# Substitutions in a minibinder against a Roseimicrobium acetyltransferase

The target is an N-acetylglutamate synthase-like GNAT family acetyltransferase from Roseimicrobium, or possibly one domain of it.

Target sequence: MSLLESISSHLTACTIREYTAEDLPACLAIYHSNEGVYYPAGHVEKFTDFLERGTSYFLVVEHESEIVGCGGLELSGDGPWAWLACGMIHKDRQKKGLGTTLLAARLSLLEPEGRPVLVRVRTGTTAAAFYDRFGFTLHSVAQNQYGPGEHGGNLELLIRPEEVDALRATLVEHEVNLVLNDLPADETVAEQD

Starting binder sequence: PLKEATVLDMRISEDGDYTIVDIITDAGNRFRIRIERKDDSDESREDFQRQLYSAMADILAGE

Predicted starting complex, target first:
Amino acid sequence: MSLLESISSHLTACTIREYTAEDLPACLAIYHSNEGVYYPAGHVEKFTDFLERGTSYFLVVEHESEIVGCGGLELSGDGPWAWLACGMIHKDRQKKGLGTTLLAARLSLLEPEGRPVLVRVRTGTTAAAFYDRFGFTLHSVAQNQYGPGEHGGNLELLIRPEEVDALRATLVEHEVNLVLNDLPADETVAEQD
Amino acid sequence: PLKEATVLDMRISEDGDYTIVDIITDAGNRFRIRIERKDDSDESREDFQRQLYSAMADILAGE
Repeated sequence: MSLLESISSHLTACTIREYTAEDLPACLAIYHSNEGVYYPAGHVEKFTDFLERGTSYFLVVEHESEIVGCGGLELSGDGPWAWLACGMIHKDRQKKGLGTTLLAARLSLLEPEGRPVLVRVRTGTTAAAFYDRFGFTLHSVAQNQYGPGEHGGNLELLIRPEEVDALRATLVEHEVNLVLNDLPADETVAEQD
Repeated sequence: PLKEATVLDMRISEDGDYTIVDIITDAGNRFRIRIERKDDSDESREDFQRQLYSAMADILAGE
């Protein structure tokens, strides 16, 4: 099954937009709902430090007027690499296509420039099964990365420019509203946010 | 430092019943792991990942 087939069968209409500081309480609630299951317990400070440091994109998922998910994308400056980071859906909203939608939105923001992009994610066993459905393959395992018996895997997906283009079209077709904070050409930098 | 093993190749066996995974550890030793294939359910995908991570980690623990 192709990447596009796997994604398009699980998309859920929602709004995905860039994170702002006002979203921190909601993102913490999402983090804590997943703590000890998809992400290691006791590492919330690493998550908040990540949010303060920033990535190329950090997105939030709005569904039915609630913030129910978040996730980051880091683009490399000098190579055809990208990292998925801190992707989470609130525990009570999982298995409804929102995780797939967040993944698709992040992949649609890649800038291949005519060559494939190697997308990477580090995860434990439960989330690895999610990525496996979309063609991510296990590259390596680090023993006990998340504590005794909690191993970490590095997963990879090679995505081609035509697949990125098709993802953008597919998101529009499924009413996924991706809103970025780019200033339009006719707006001034003086807009106070 | 954490011990790590790298996947060199992953394929389906000739009879289709297994996924075969060839790995190399940080120590430079090579191993072959066989995991029985089941269905495409979420449960089976999760179980596969658990078995694979565990097998690779057990190999590392033996070194």

Every structure here, and every gain, loss or neutral effect, is computed rather than measured.

## Ala57 to Gly

Changing Ala57 to Gly in the binder's helix brings a large predicted loss of binding, and the starting design remains the incumbent. Alanine rests against target His151, and its backbone hydrogen-bonds to target Gln143. The variant cannot be placed reliably, but glycine plausibly suffers from lacking the methyl group and loosening the helix.

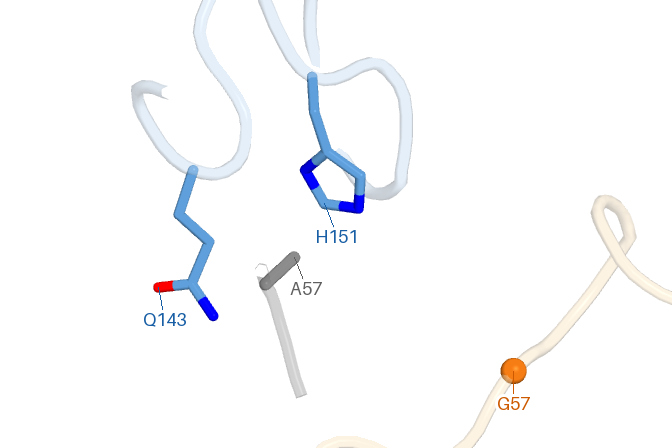
Ala57 to Gly, overlaid on the earlier pose near target Gln143 and His151, with the old side chain gray, the new one orange and target residues blue. Only one of the repeated predictions is pictured each time, with dashes for its possible hydrogen bonds; the text goes by what most predictions agree on, which may be fewer bonds.

## Met56 to Lys

Against the incumbent, Met56 to Lys is computed to be strongly unfavorable. This helical methionine lies against target Val141, and the lysine design has no dependable pose. A charge is probably hard to accommodate beside that nonpolar side chain.

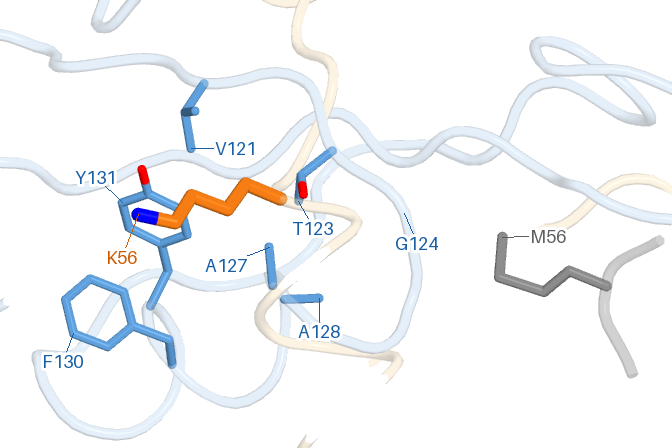
Met56 to Lys, overlaid on the earlier pose, with target residues including Val121, Thr123, Phe130 and Tyr131.

## Val7 to Tyr

On this prediction, Val7 to Tyr would make binding much weaker. Valine, in the binder's first strand, touches target Leu138 and His139 and pairs its backbone with that of His139. The variant's placement is uncertain, but a large ring may crowd this pairing.

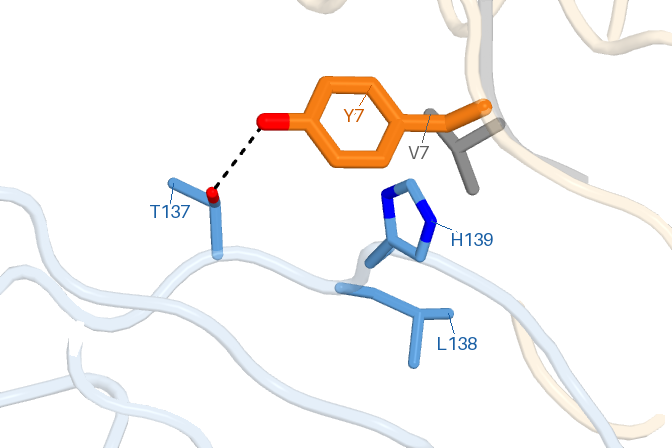
Val7 to Tyr beside target Thr137, Leu138 and His139.

## Lys3 to Ile

Predicted binding worsens with Lys3 to Ile. This loop residue makes a backbone hydrogen bond to the backbone of target Gln143, which isoleucine could in principle keep. With no trustworthy pose for the variant, the contacts leave the loss unexplained.

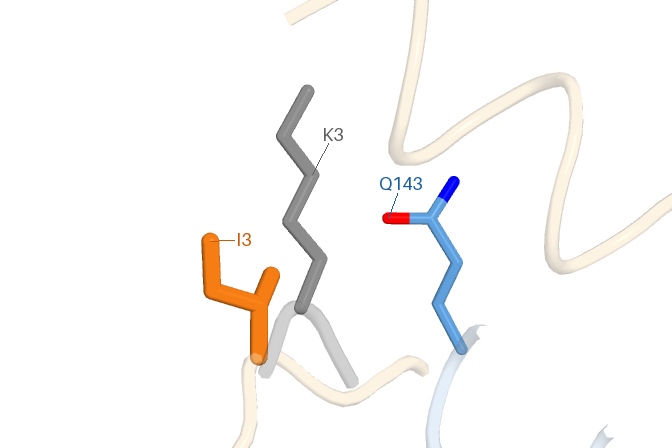
Lys3 to Ile beside target Gln143.

## Ala61 to Tyr

For Ala61 to Tyr, the modelled consequence is a large loss. Alanine, near the end of the binder's helix, only grazes target Gln143. Tyrosine yields no convincing arrangement of the complex, perhaps because there is too little room for its ring.

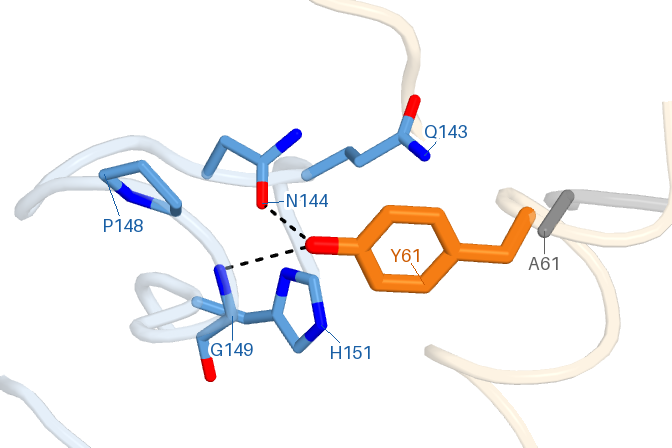
Ala61 to Tyr near target Gln143, Asn144, Pro148, Gly149 and His151.

## Val7 to Met

Val7 to Met is computed to fall far behind the incumbent. Its pose is unresolved, so the fate of valine's contacts with target Leu138 and His139 is unknown. Methionine and tyrosine are both longer than valine and lack its strand-favoring beta branch, suggesting that a compact, branched residue suits this site.

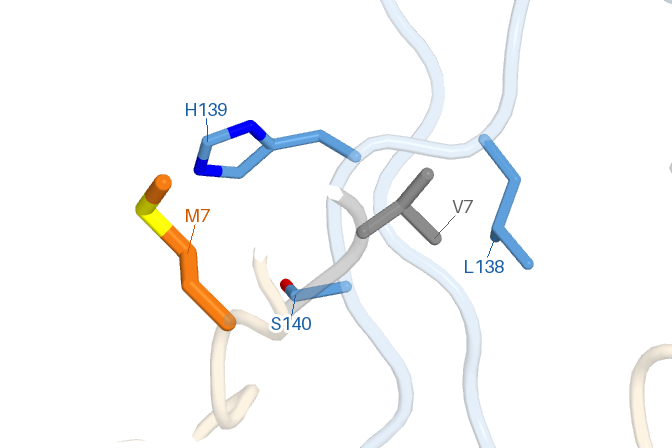
Val7 to Met, overlaid on the earlier pose beside target Leu138, His139 and Ser140.

## Leu2 to Pro

Leu2 to Pro is expected to strengthen binding, and this design becomes the incumbent. Leucine lies against target Gln145, whereas proline only brushes target Ala142, Gln143 and Gln145. Elsewhere, binder Asp42 loses its salt bridge to target Lys95, and binder Arg45 leaves target Ala129 and the like charge of target Arg133. These shifts do not clearly explain the gain; proline may stiffen the loop leading into the paired strand.

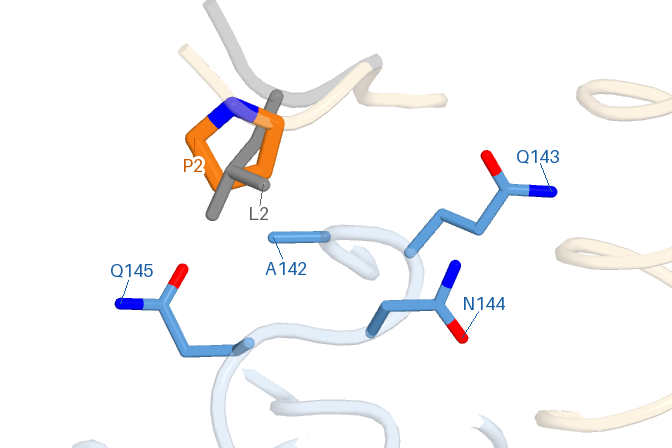
Leu2 to Pro beside target Ala142, Gln143, Asn144 and Gln145.

## Met56 to Leu

Predicted binding worsens sharply with Met56 to Leu. Methionine's contact with target Val141 gives way to a complex that cannot be modelled with confidence. Since leucine is also nonpolar, hydrophobicity alone seems insufficient, and side-chain shape probably matters.

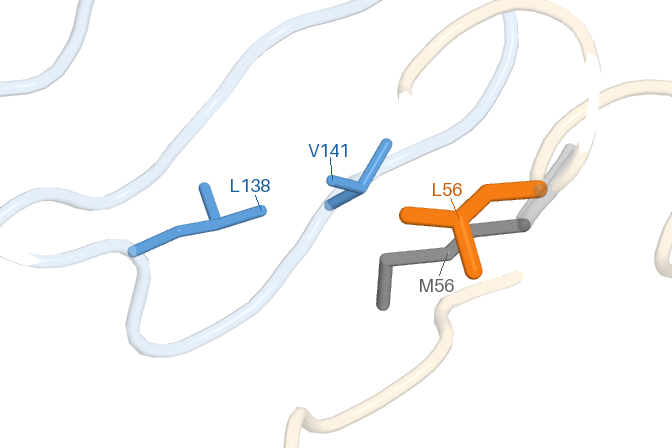
Met56 to Leu beside target Leu138 and Val141.

## Glu4 to Tyr

Glu4 to Tyr brings a predicted loss. From the binder's first strand, glutamate hydrogen-bonds to target Ser140 and Asn154 and lies against target Ser140 and Ala142. Tyrosine retains only the Ala142 contact, so the missing hydrogen bonds are the likely cost.

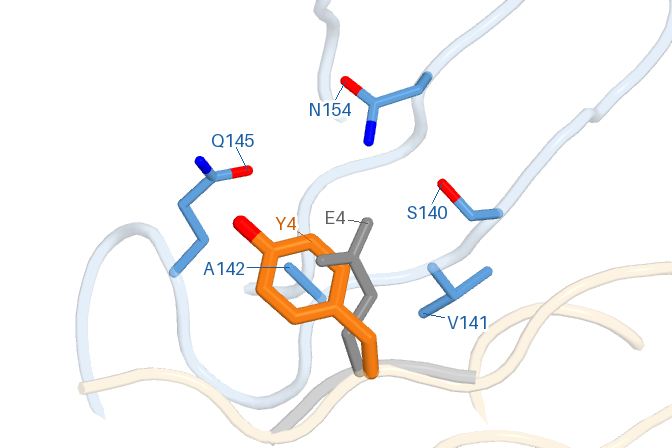
Glu4 to Tyr among target Ser140, Val141, Ala142, Gln145 and Asn154.

## Glu46 to Arg

The computed effect of Glu46 to Arg is essentially neutral, and the incumbent stays. Either side chain reaches from the helix to target Ala129, while binder Tyr53 picks up contact with target Gly124 in the variant. Tolerance of a reversed charge suggests that electrostatics matters little here.

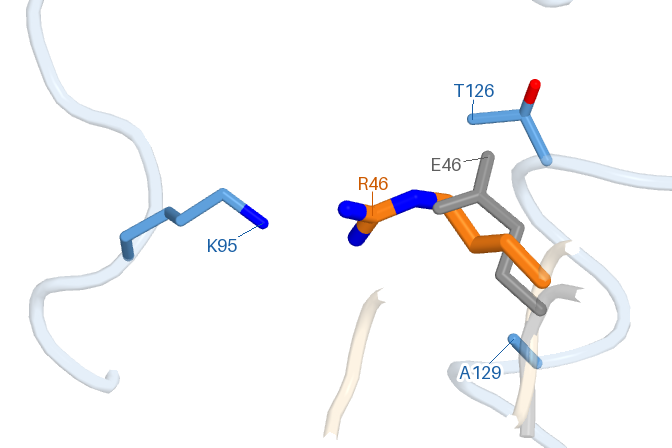
Glu46 to Arg near target Lys95, Thr126 and Ala129.

## Leu60 to His

As modelled, Leu60 to His would weaken binding greatly. Leucine, late in the helix, leans on target Gln143, and the histidine design finds no reliable placement. A flat, polar ring may be a poor replacement for that aliphatic surface.

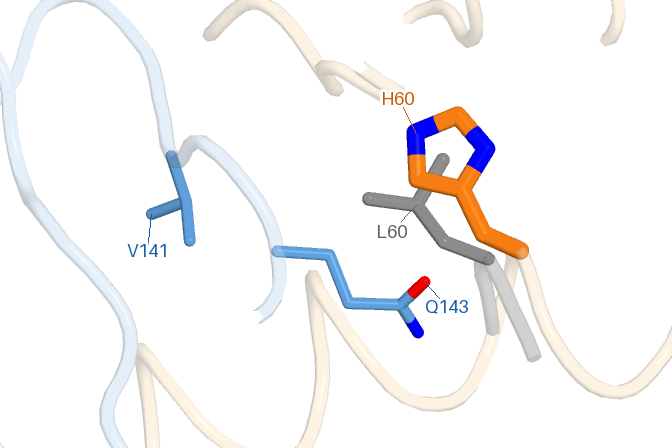
Leu60 to His beside target Val141 and Gln143.

## Met56 to Ile

Predicted binding improves with Met56 to Ile, which joins Pro2 in the new incumbent. Isoleucine meets target Val141 just as methionine does. Meanwhile, binder Tyr53 loses contact with target Ala128, and binder Arg45 again approaches target Arg133, neither an obvious benefit. Given the results with lysine and leucine, the site appears to need a nonpolar residue of particular shape, and isoleucine's beta branch may fit more snugly.

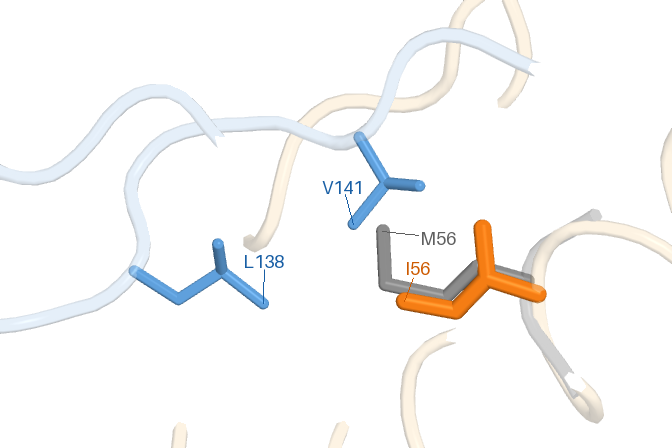
Met56 to Ile beside target Leu138 and Val141.

## Gln49 to Tyr

Gln49 to Tyr gives a predicted gain and is carried forward. Glutamine, on the binder's helix, touches target Ala128 and Ala129. Tyrosine keeps these contacts, extends to target Thr125 and Asp132, and hydrogen-bonds to Asp132. Binder Tyr53 also gains hydrogen bonds to the side chain and backbone of target Thr123 and the backbone of target Gly153. The new ring probably suits the small residues of this target helix, covering them while its hydroxyl reaches the carboxylate.

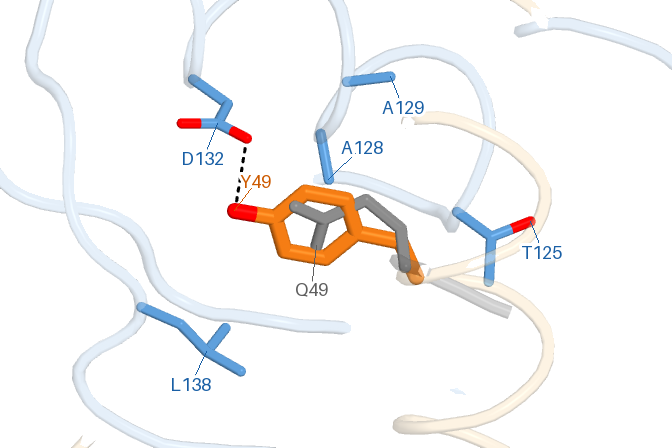
Gln49 to Tyr against target Thr125, Ala128, Ala129, Asp132 and Leu138.

## Asp58 to Glu

Compared with the incumbent, Asp58 to Glu is about flat for computed binding and is not retained. Neither side chain makes lasting contact with the target, consistent with a helical position where a slightly longer acid changes little.

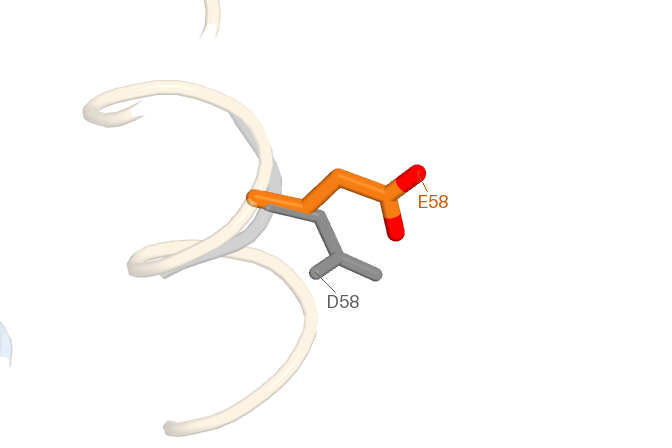
Asp58 to Glu, with no target residue near enough to draw.

## Glu46 to Gly

On this prediction, Glu46 to Gly would make binding little different, so the incumbent stands. Glutamate here touches target Thr126 and Ala129, while glycine only skims Ala129. Together with the arginine result, this implies that the side chain contributes little despite reaching the target.

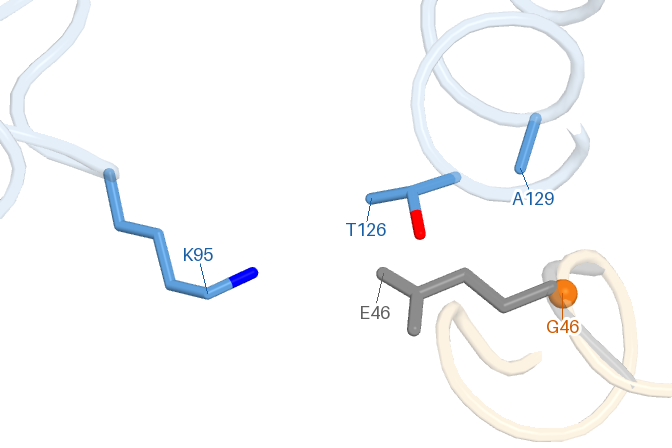
Glu46 to Gly near target Lys95, Thr126 and Ala129.

## The final design and the target's preferences

The best design combines Leu2 to Pro, Met56 to Ile and Gln49 to Tyr. It is predicted to bind far better than the starting design, with a confidently modelled interface.

Final binder sequence: PPKEATVLDMRISEDGDYTIVDIITDAGNRFRIRIERKDDSDESREDFYRQLYSAIADILAGE

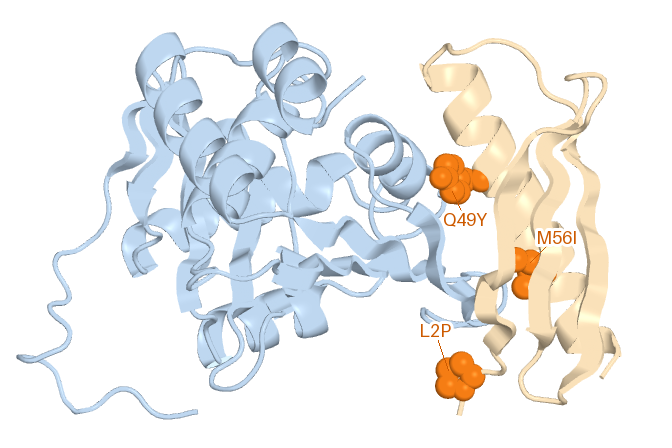
The whole final complex, with the target pale blue, the binder pale orange and the substituted side chains as orange spheres.

The predictions favor a binder that presents a strand and a helix together. Binder Lys3, Ala5 and Val7 pair through their backbones with target Gln143, Val141 and His139, respectively. Along this edge, the favored side chains are proline at binder position 2, lysine over isoleucine at 3, a hydrogen-bonding glutamate at 4 and a compact valine at 7.

On the binder's helix, they favor tyrosine at 49, reaching target Asp132, and isoleucine at 56, against target Val141. Ala57 and Leu60 are best kept beside target His151 and Gln143. Binder Tyr53, anchored to target Thr123 and Gly153, also carries the modelled interface, as do binder Leu52 on target Leu138 and the salt bridge from binder Arg45 to target Asp132, though no substitution tests these residues.

Binder positions 46 and 58 tolerate the changes tried. The predictions argue against tyrosine at 4, longer side chains at 7, lysine or leucine at 56, glycine at 57, histidine at 60 and a bulky ring at 61.